The target was a CRM domain-containing protein from Thermofilaceae.

Target sequence: MRGGSRLRKLLRLPQGFITARTTSQTMSSSVFQRKDVPVVNVGKKGLDEGVIEEINNILESRGIVKVKLLKNFRETYGLSPEEVAVIISQRLGAEILGVRGFVIAFRKRRAA

Starting nanobody, numbered sequentially along the chain: QVQLVESGGGLVQPGGSLRLSCAASGSPIRHYTVGWYRQAPGEQRESVASMDPFGGTKYADSVKGRFTISRDNAKNTVALQMNSLKPEDTAVYYCHAARVRGLVRFDYWGQGTQVTVSS

Here is the predicted structure of the unmutated complex.
């Protein structure tokens, strides 16, 4: 699965554009196996202010976070993990490291 | 697959208010990031306000504090409350709905409604 054509259309949003890319099948697996990466669980309340603040605080303090979409979230909202990843990235300016099942990994965006 | 129809545009005096409405059909908008864009003659279309599926909003700096986006998923509608209107708000306003699936953006646009702020 070559990555050269993974993104044929760049996303352009009101505050600029963000590139969301699929990773290779193996690139993100080490992040998802690490137990030292904090995990924020997201339930039926969705991405309320508290959840967003918790994710942001972890990104600021640790540089990396995993977000787990719980069953009741999935049943309530019906959004794919990829869609949720883009929404969180747009809200926080976080870099998407990848998606594995219903877990999304983010890194704090590096200063240019 | 999503059809958007704007209404509520018109002529208003500076300092006045208008409420734009956007009726969506074809699919429920609950999963979409919805928003309003505007375009004045000779200008590029610019984002005015947006709301993601979880209610997170963003506004252009030029409209913050004056405009409020809302949506009603049960009625499948999007609204823009515009207060303290200025002549520079004169533009065609477009309803927009977007959804990202597998890194591909799918966009739907309305036909636009004219807002004119003038004495």
């Amino acid at each position: 699965m070559r990555g050269g054509s993974r993104l044929r259309k760049l996303l352009r949003l009101p505050q600029g554009f963000i590139t969301a890319r699929t990773t290779s099948q193996t690139m993100s697996s080490s992040v998802f196996q690490r137990k030292d990466v904090p995990v924020v669980n997201v339930g039926k309340k969705g991405l309320d202010e508290g959840v967003i603040e918790e994710i942001n605080n972890i990104l600021e303090s640790r540089g990396i976070v995993k977000v787990k979409l719980l069953k009741n979230f999935r049943e309530t909202y019906g959004l794919s993990p990829e869609e949720v990843a883009v929404i969180i990235s747009q809200r926080l300016g976080a870099e998407i490291l990848g998606v594995r099942g219903f877990v999304i990994a983010f890194r704090k965006r590096r200063a240019a | 697959q999503v059809q958007l129809v704007e209404s509520g545009g018109g002529l208003v005096q500076p300092g006045g208010s208008l409420r734009l409405s956007c009726a969506a059909s074809g699919s429920p908008i609950r999963h979409y990031t919805v928003g309003w864009y505007r375009q004045a003659p000779g200008e590029q279309r610019e984002s005015v306000a947006s709301m993601d599926p979880f209610g997170g909003t963003k506004y252009a700096d030029s409209v913050k504090g004056r405009f409020t986006i809302s949506r009603d998923n049960a009625k499948n509608t999007v609204a823009l409350q515009m207060n303290s209107l200025k002549p520079e708000d004169t533009a065609v306003y477009y309803c927009h709905a977007a959804r990202v699936r597998g890194l591909v953006r799918f966009d739907y646009w309305g036909q636009g409604t004219q807002v004119t702020v003038s004495s």

All structures and binding changes were computed predictions, not laboratory measurements.

In round 1, the complex bearing p.Arg105Trp/p.Phe106Val was predicted to be tighter than the starting one, and this design became the parent sequence. In the binder's CDR3, Arg105 had rested against target Lys9 and Leu11, whereas Trp105 only grazed them and Gln90. Position 106 made no lasting contact either way. The binder shifted and its Val100 gained target Glu83, so repositioning may have helped, though neither mutation could be credited alone.

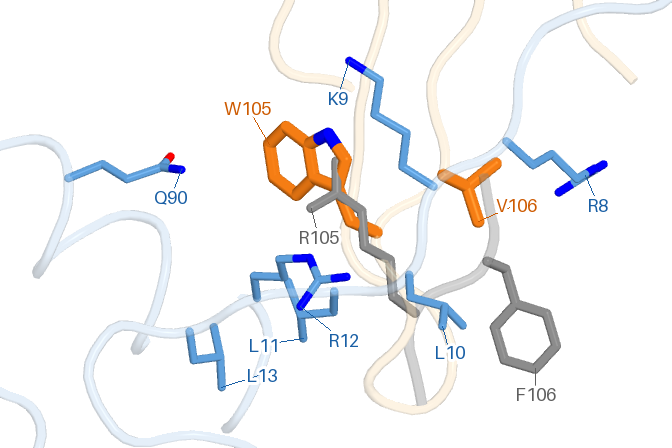
The p.Arg105Trp/p.Phe106Val site, with old side chains gray, new ones orange and target residues, including Lys9, Leu11 and Gln90, blue. The close-ups each come from a single predicted structure, whose polar contacts are dashed; the text counts only contacts that most of the models share.

Carrying p.Pro53Phe in CDR2, the round 2 binder had a far weaker predicted interaction than the parent sequence. Pro53 had nestled against target Leu79 and Ile87, and the variant could not be placed reliably. That hydrophobic patch may have needed proline's compact shape or rigid backbone.

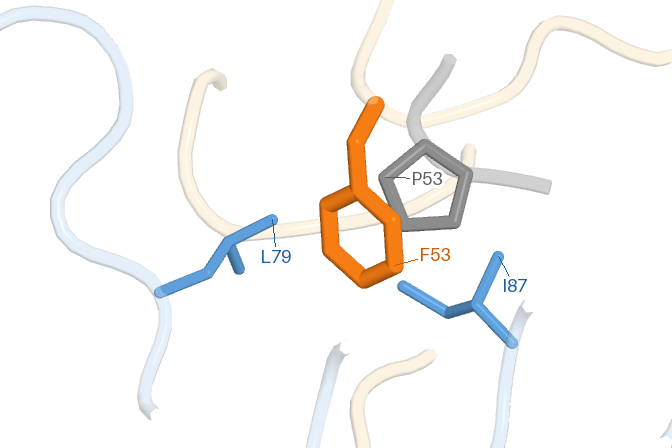
The p.Pro53Phe mutation beside target Leu79 and Ile87.

Taken alone, p.Gly56Val in round 3 was expected to make binding much less tight. Gly56, in CDR2, had only brushed target Arg91, yet valine left no dependable binding geometry. The loop perhaps required glycine's small size or backbone freedom.

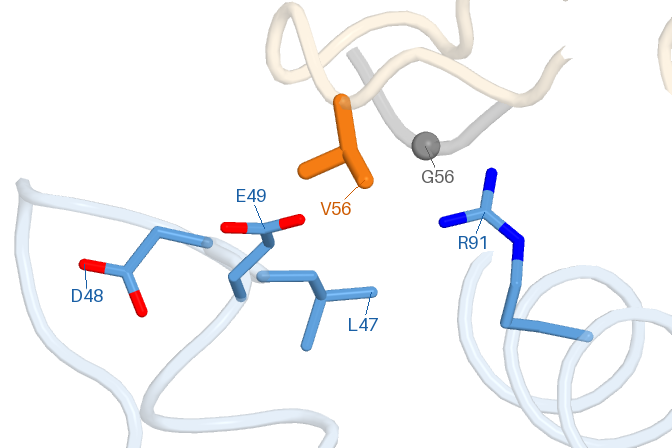
The p.Gly56Val mutation with target Leu47, Asp48, Glu49 and Arg91.

Making p.Asp107Asn in round 4 improved predicted binding, and the mutation joined the parent sequence. Neither residue at this CDR3 position held a steady contact, but the binder moved: its Leu103 gained target Arg6, and its Trp105 replaced Val100 against target Val86. Removing the negative charge may have acted indirectly, by resettling the loop.

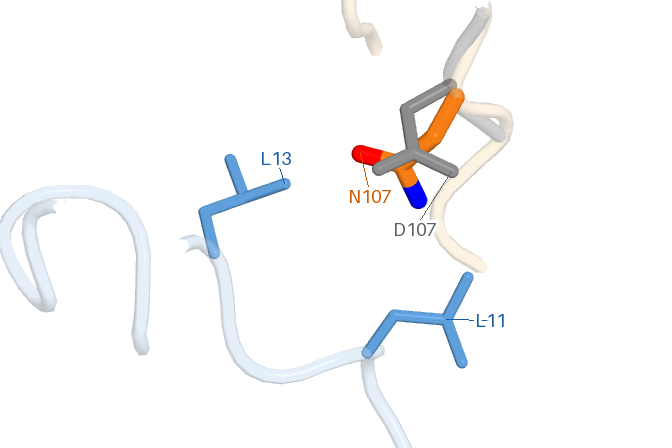
The p.Asp107Asn mutation near target Leu11 and Leu13, with the old binder laid onto the new pose.

The round 5 complex, bearing p.Phe54Leu/p.Gly56Gln in CDR2, was modelled as far looser than that of the parent sequence. Phe54 had lain among target Gly46, Leu47, Phe73, Tyr77, Leu79 and Ile87. Leu54 lost Gly46 and Phe73, while Gln56 leaned on target Arg91. As the binder shifted, its Asp52 left target Ile87 and its Val100 left target Leu10 and Glu83. This round alone could not apportion the damage.

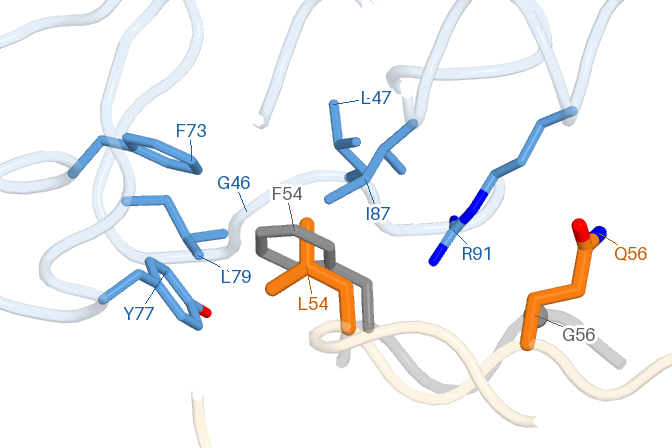
The p.Phe54Leu/p.Gly56Gln mutations with target Leu47, Phe73, Tyr77, Ile87 and Arg91.

With p.Phe54Arg in round 6, the computed interaction was much weaker than that of the parent sequence. No trustworthy placement emerged, plausibly because burying a charge in the hydrophobic pocket around Phe54 was costly.

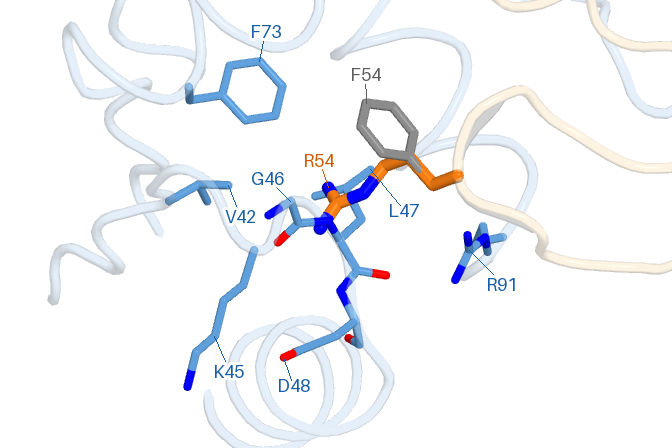
The p.Phe54Arg variant laid onto the earlier design's pose, near target Gly46, Leu47, Phe73 and Arg91.

The p.Ser50Tyr/p.Pro53Arg variant of round 7 was predicted to bind far less tightly, and its position on the target was uncertain. In CDR2, Ser50 had made no stable contact, while Pro53 had met target Leu79 and Ile87. Arginine seemed a poor match for those nonpolar residues, but the bulky tyrosine could also have contributed.

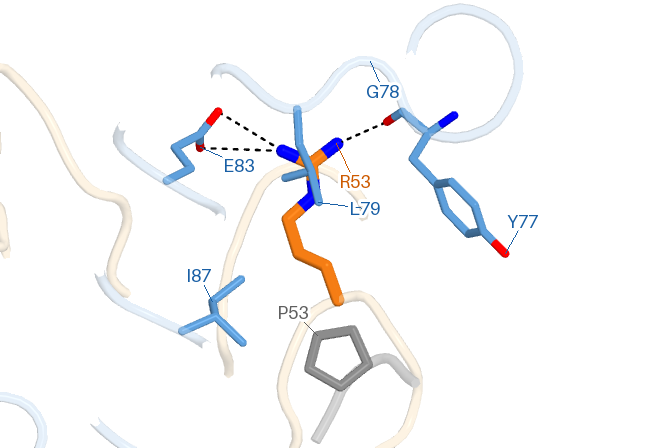
The p.Pro53Arg mutation with target Tyr77, Leu79, Glu83 and Ile87.

Introducing p.Phe54Tyr in round 8 severely compromised predicted binding. Tyrosine added only a hydroxyl to the binder's ring, yet no reliable arrangement remained. The pocket lined by target Leu47, Phe73 and Ile87 may have offered that group neither room nor a hydrogen-bond partner.

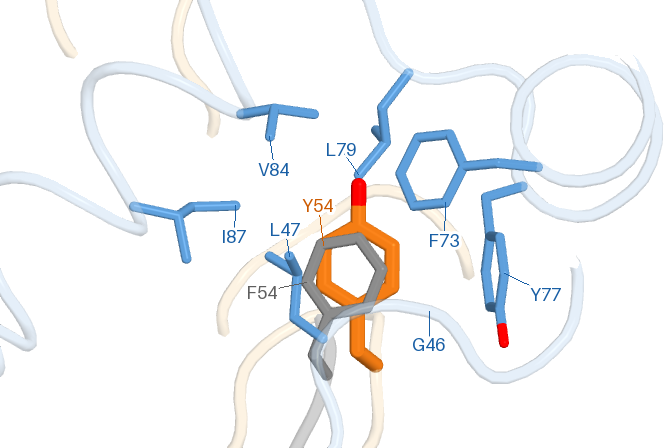
The p.Phe54Tyr mutation among target Leu47, Phe73, Tyr77, Val84 and Ile87.

In round 9, the complex bearing p.Thr33Lys/p.Leu103Gly was computed to be much looser than with the parent sequence. In CDR1, Lys33 skimmed target Gln90, where threonine had had no regular partner, and in CDR3, Gly103 gave up leucine's contact with target Arg6. The binder moved, losing the hydrogen bond from its Lys58 to the Gln90 backbone. Its Val100 traded target Leu10 for Val86, and its His31 gained target Gly78. The losses apparently outweighed the gains, and either mutation could have been responsible.

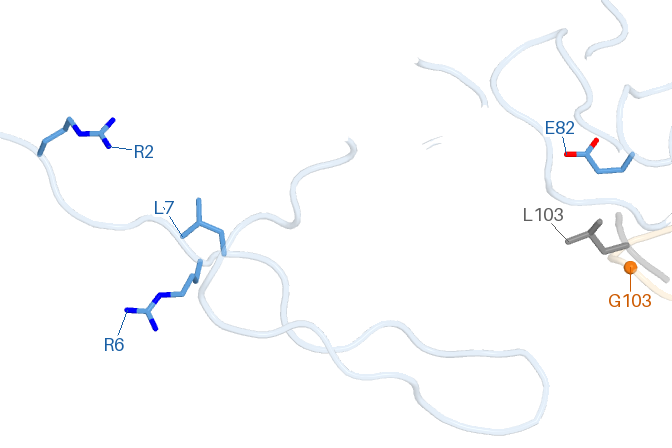
The p.Leu103Gly mutation with target Arg2, Arg6, Leu7 and Glu82.

Carrying only p.Phe54Leu, the round 10 binder roughly matched the parent sequence in predicted strength, and the mutation was not kept. Leu54 retained the pocket contacts except target Gly46 and added a backbone hydrogen bond to target Arg91. Binder Ser47 and Ser50 gained target Phe17, while Val100 lost target Glu83. A nonaromatic hydrophobe thus seemed adequate, which implicated Gln56, alone or in combination, in round 5.

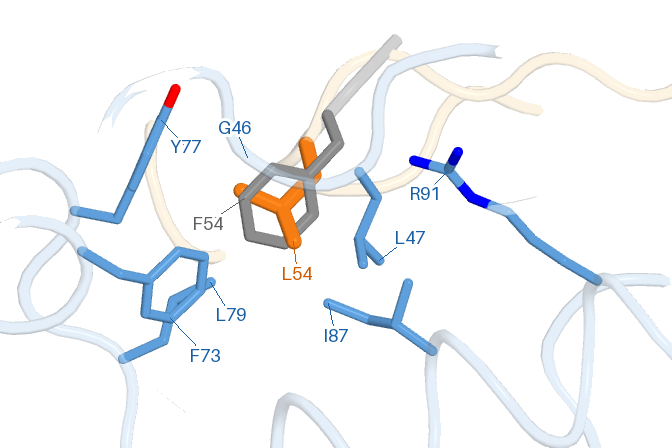
The p.Phe54Leu mutation among target Leu47, Phe73, Tyr77, Leu79 and Ile87.

The p.Gly56Glu/p.Leu103Gln variant of round 11 was expected to bind far less tightly. Glu56 lay against target Arg91, and position 103 exchanged target Arg6 for Glu82. Binder His31 gained target Gly78, but Asp52 again lost target Ile87. Despite the complementary charge, a side chain at 56 may have disturbed CDR2, although its effect was not isolated.

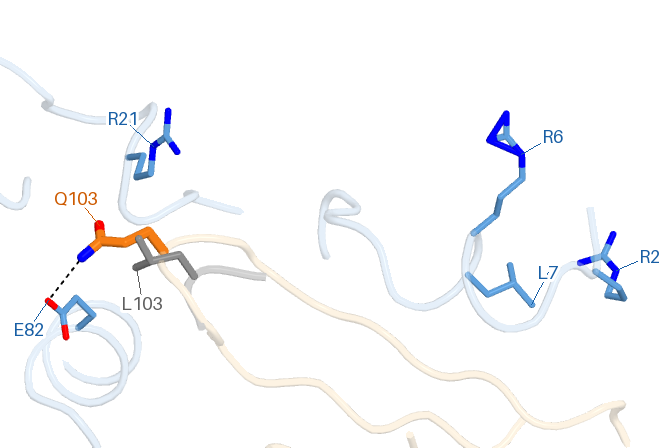
The p.Leu103Gln mutation with target Arg6, Leu7, Arg21 and Glu82.

When p.His31Pro was made in round 12, modelled binding improved, and the variant became the parent sequence. His31, in CDR1, had hydrogen-bonded to the backbone of target Tyr77 and rested on Leu79. Proline only grazed Leu79 and Glu83, and binder Leu103 lost target Arg6. The contacts did not explain the gain, though proline might have stiffened the loop.

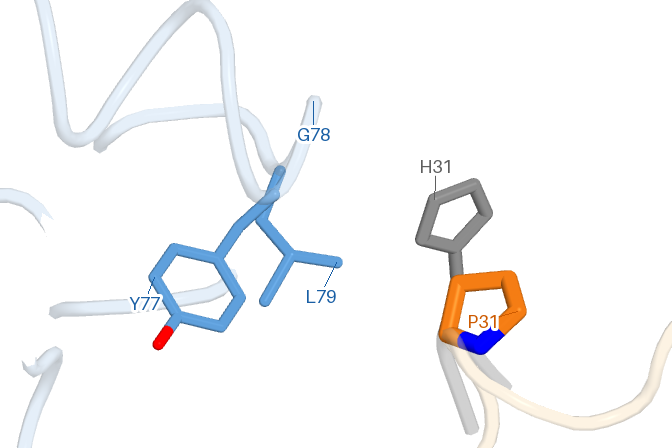
The p.His31Pro mutation beside target Tyr77, Gly78 and Leu79.

In round 13, the complex bearing p.Phe54Tyr was predicted to be far looser than with the new parent sequence. As in round 8, the binder could not be placed with confidence, suggesting that the pocket around Phe54 still disfavored a hydroxyl.

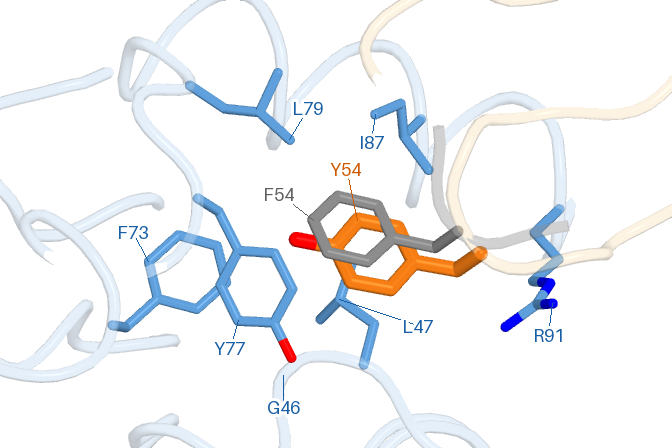
The p.Phe54Tyr mutation with target Leu47, Phe73, Tyr77, Ile87 and Arg91.

Carrying p.Arg101Val in round 14, the binder formed a computed interaction about equal to that of the parent sequence, which was retained. Neither side chain at this CDR3 position engaged the target consistently, which probably explained the indifference.

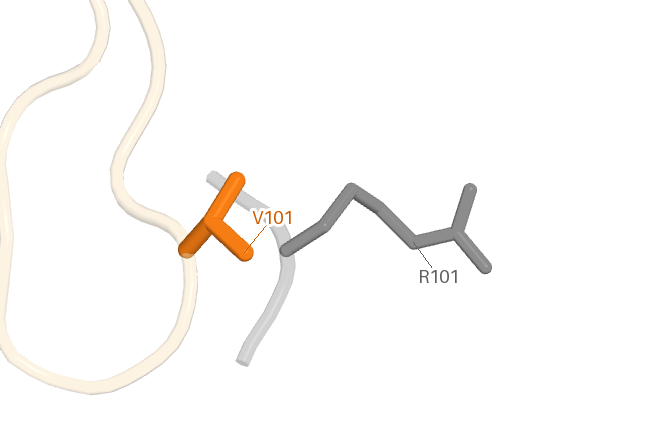
The p.Arg101Val mutation, with no target residue close enough to be drawn.

The p.Arg30Ser/p.Gly55Arg variant of round 15 was predicted to bind more tightly and became the parent sequence. In CDR1, Ser30 dropped arginine's faint contacts with target Thr76 and Tyr77. In CDR2, Arg55 merely brushed target Arg91, as glycine had. Binder Leu103 regained target Arg6, a possible indirect benefit that could not be assigned to either mutation.

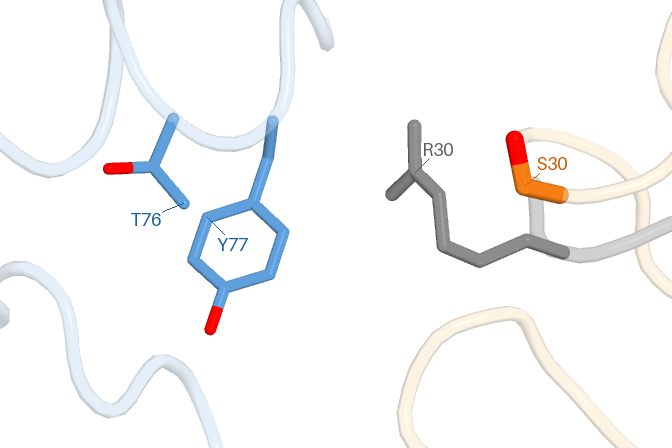
The p.Arg30Ser mutation near target Thr76 and Tyr77.

Making p.Pro53Phe in this parent sequence, in round 16, greatly compromised expected binding. As in round 2, proline's fit against target Leu79 and Ile87 gave way to an uncertain placement, suggesting that hydrophobicity alone was insufficient there.

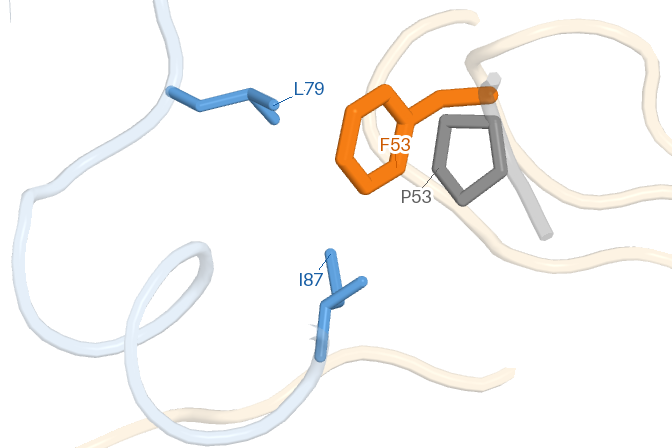
The p.Pro53Phe mutation with target Leu79 and Ile87.

In round 17, the complex bearing p.Gly56Ala was modelled as looser than with the parent sequence. Alanine sat more closely against target Arg91 than glycine had, and binder Ser50 gained target Phe17, but Asp52 once more lost target Ile87. Even a methyl group appeared to disturb CDR2, though less severely than valine had.

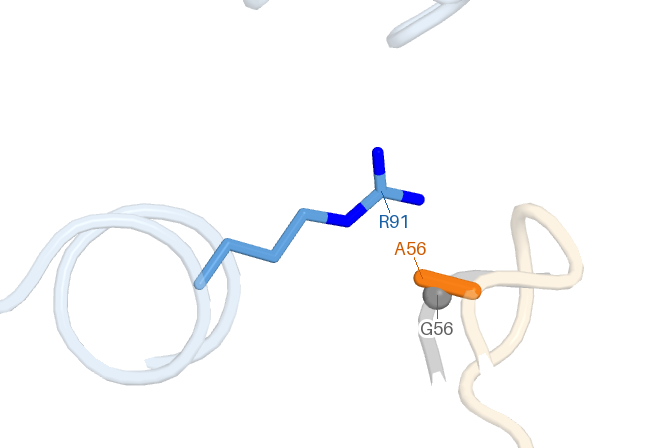
The p.Gly56Ala mutation beside target Arg91.

The best design came from round 15 and carried p.Arg30Ser/p.His31Pro/p.Gly55Arg/p.Arg105Trp/p.Phe106Val/p.Asp107Asn. Its interface was confidently modelled, and its predicted binding was far better than that of the starting nanobody.

Final sequence: QVQLVESGGGLVQPGGSLRLSCAASGSPISPYTVGWYRQAPGEQRESVASMDPFRGTKYADSVKGRFTISRDNAKNTVALQMNSLKPEDTAVYYCHAARVRGLVWVNYWGQGTQVTVSS

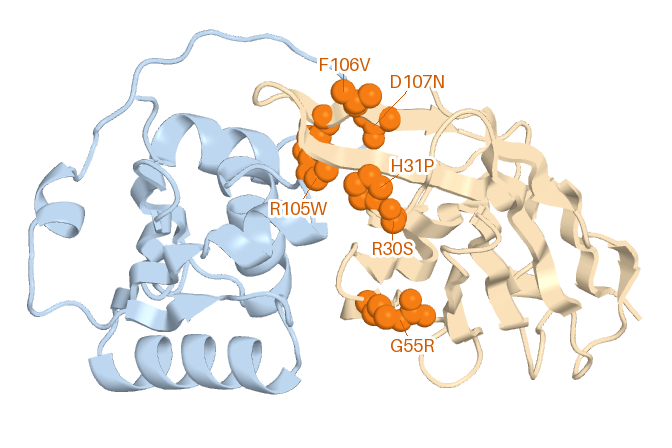
The whole final complex, with the target pale blue, the binder pale orange and side chains that differ from the start as orange spheres.

The predictions favored a binder anchored by CDR2 on the target's hydrophobic surface. Binder Pro53 covered target Leu79 and Ile87, while Phe54 filled the pocket those residues formed with Gly46, Leu47, Phe73 and Tyr77, and made a backbone hydrogen bond to Arg91. Leucine served about equally well at 54. Around this core, binder Asp52 touched target Ile87 and formed a salt bridge with Arg91, binder Arg99 paired with target Glu83, and binder Lys58 hydrogen-bonded to the backbone of target Gln90. These charged binder residues were never varied, so their necessity remained untested.

In CDR3, the favored design offered mostly nonpolar side chains. Its Val100 met target Leu10 and Val86, its Leu103 met Arg6, Leu7 and Glu82, and its Val104 met Ala20. Its Trp105 lay against target Leu10, Gln15, Val86 and Gln90 and hydrogen-bonded to the Leu10 backbone. Binder His96 reached target Gln15, and neutral Asn107, preferred over aspartate, reached target Gly16.

The predictions argued against bulk at binder position 53, a charge or hydroxyl at 54, and every side chain tried at 56. Replacing Leu103 also fared badly, though it was tested only alongside other mutations. Overall, they favored keeping Pro53, a hydrophobic residue at 54 and Gly56, with proline at 31, and seeking gains at the surrounding loop positions.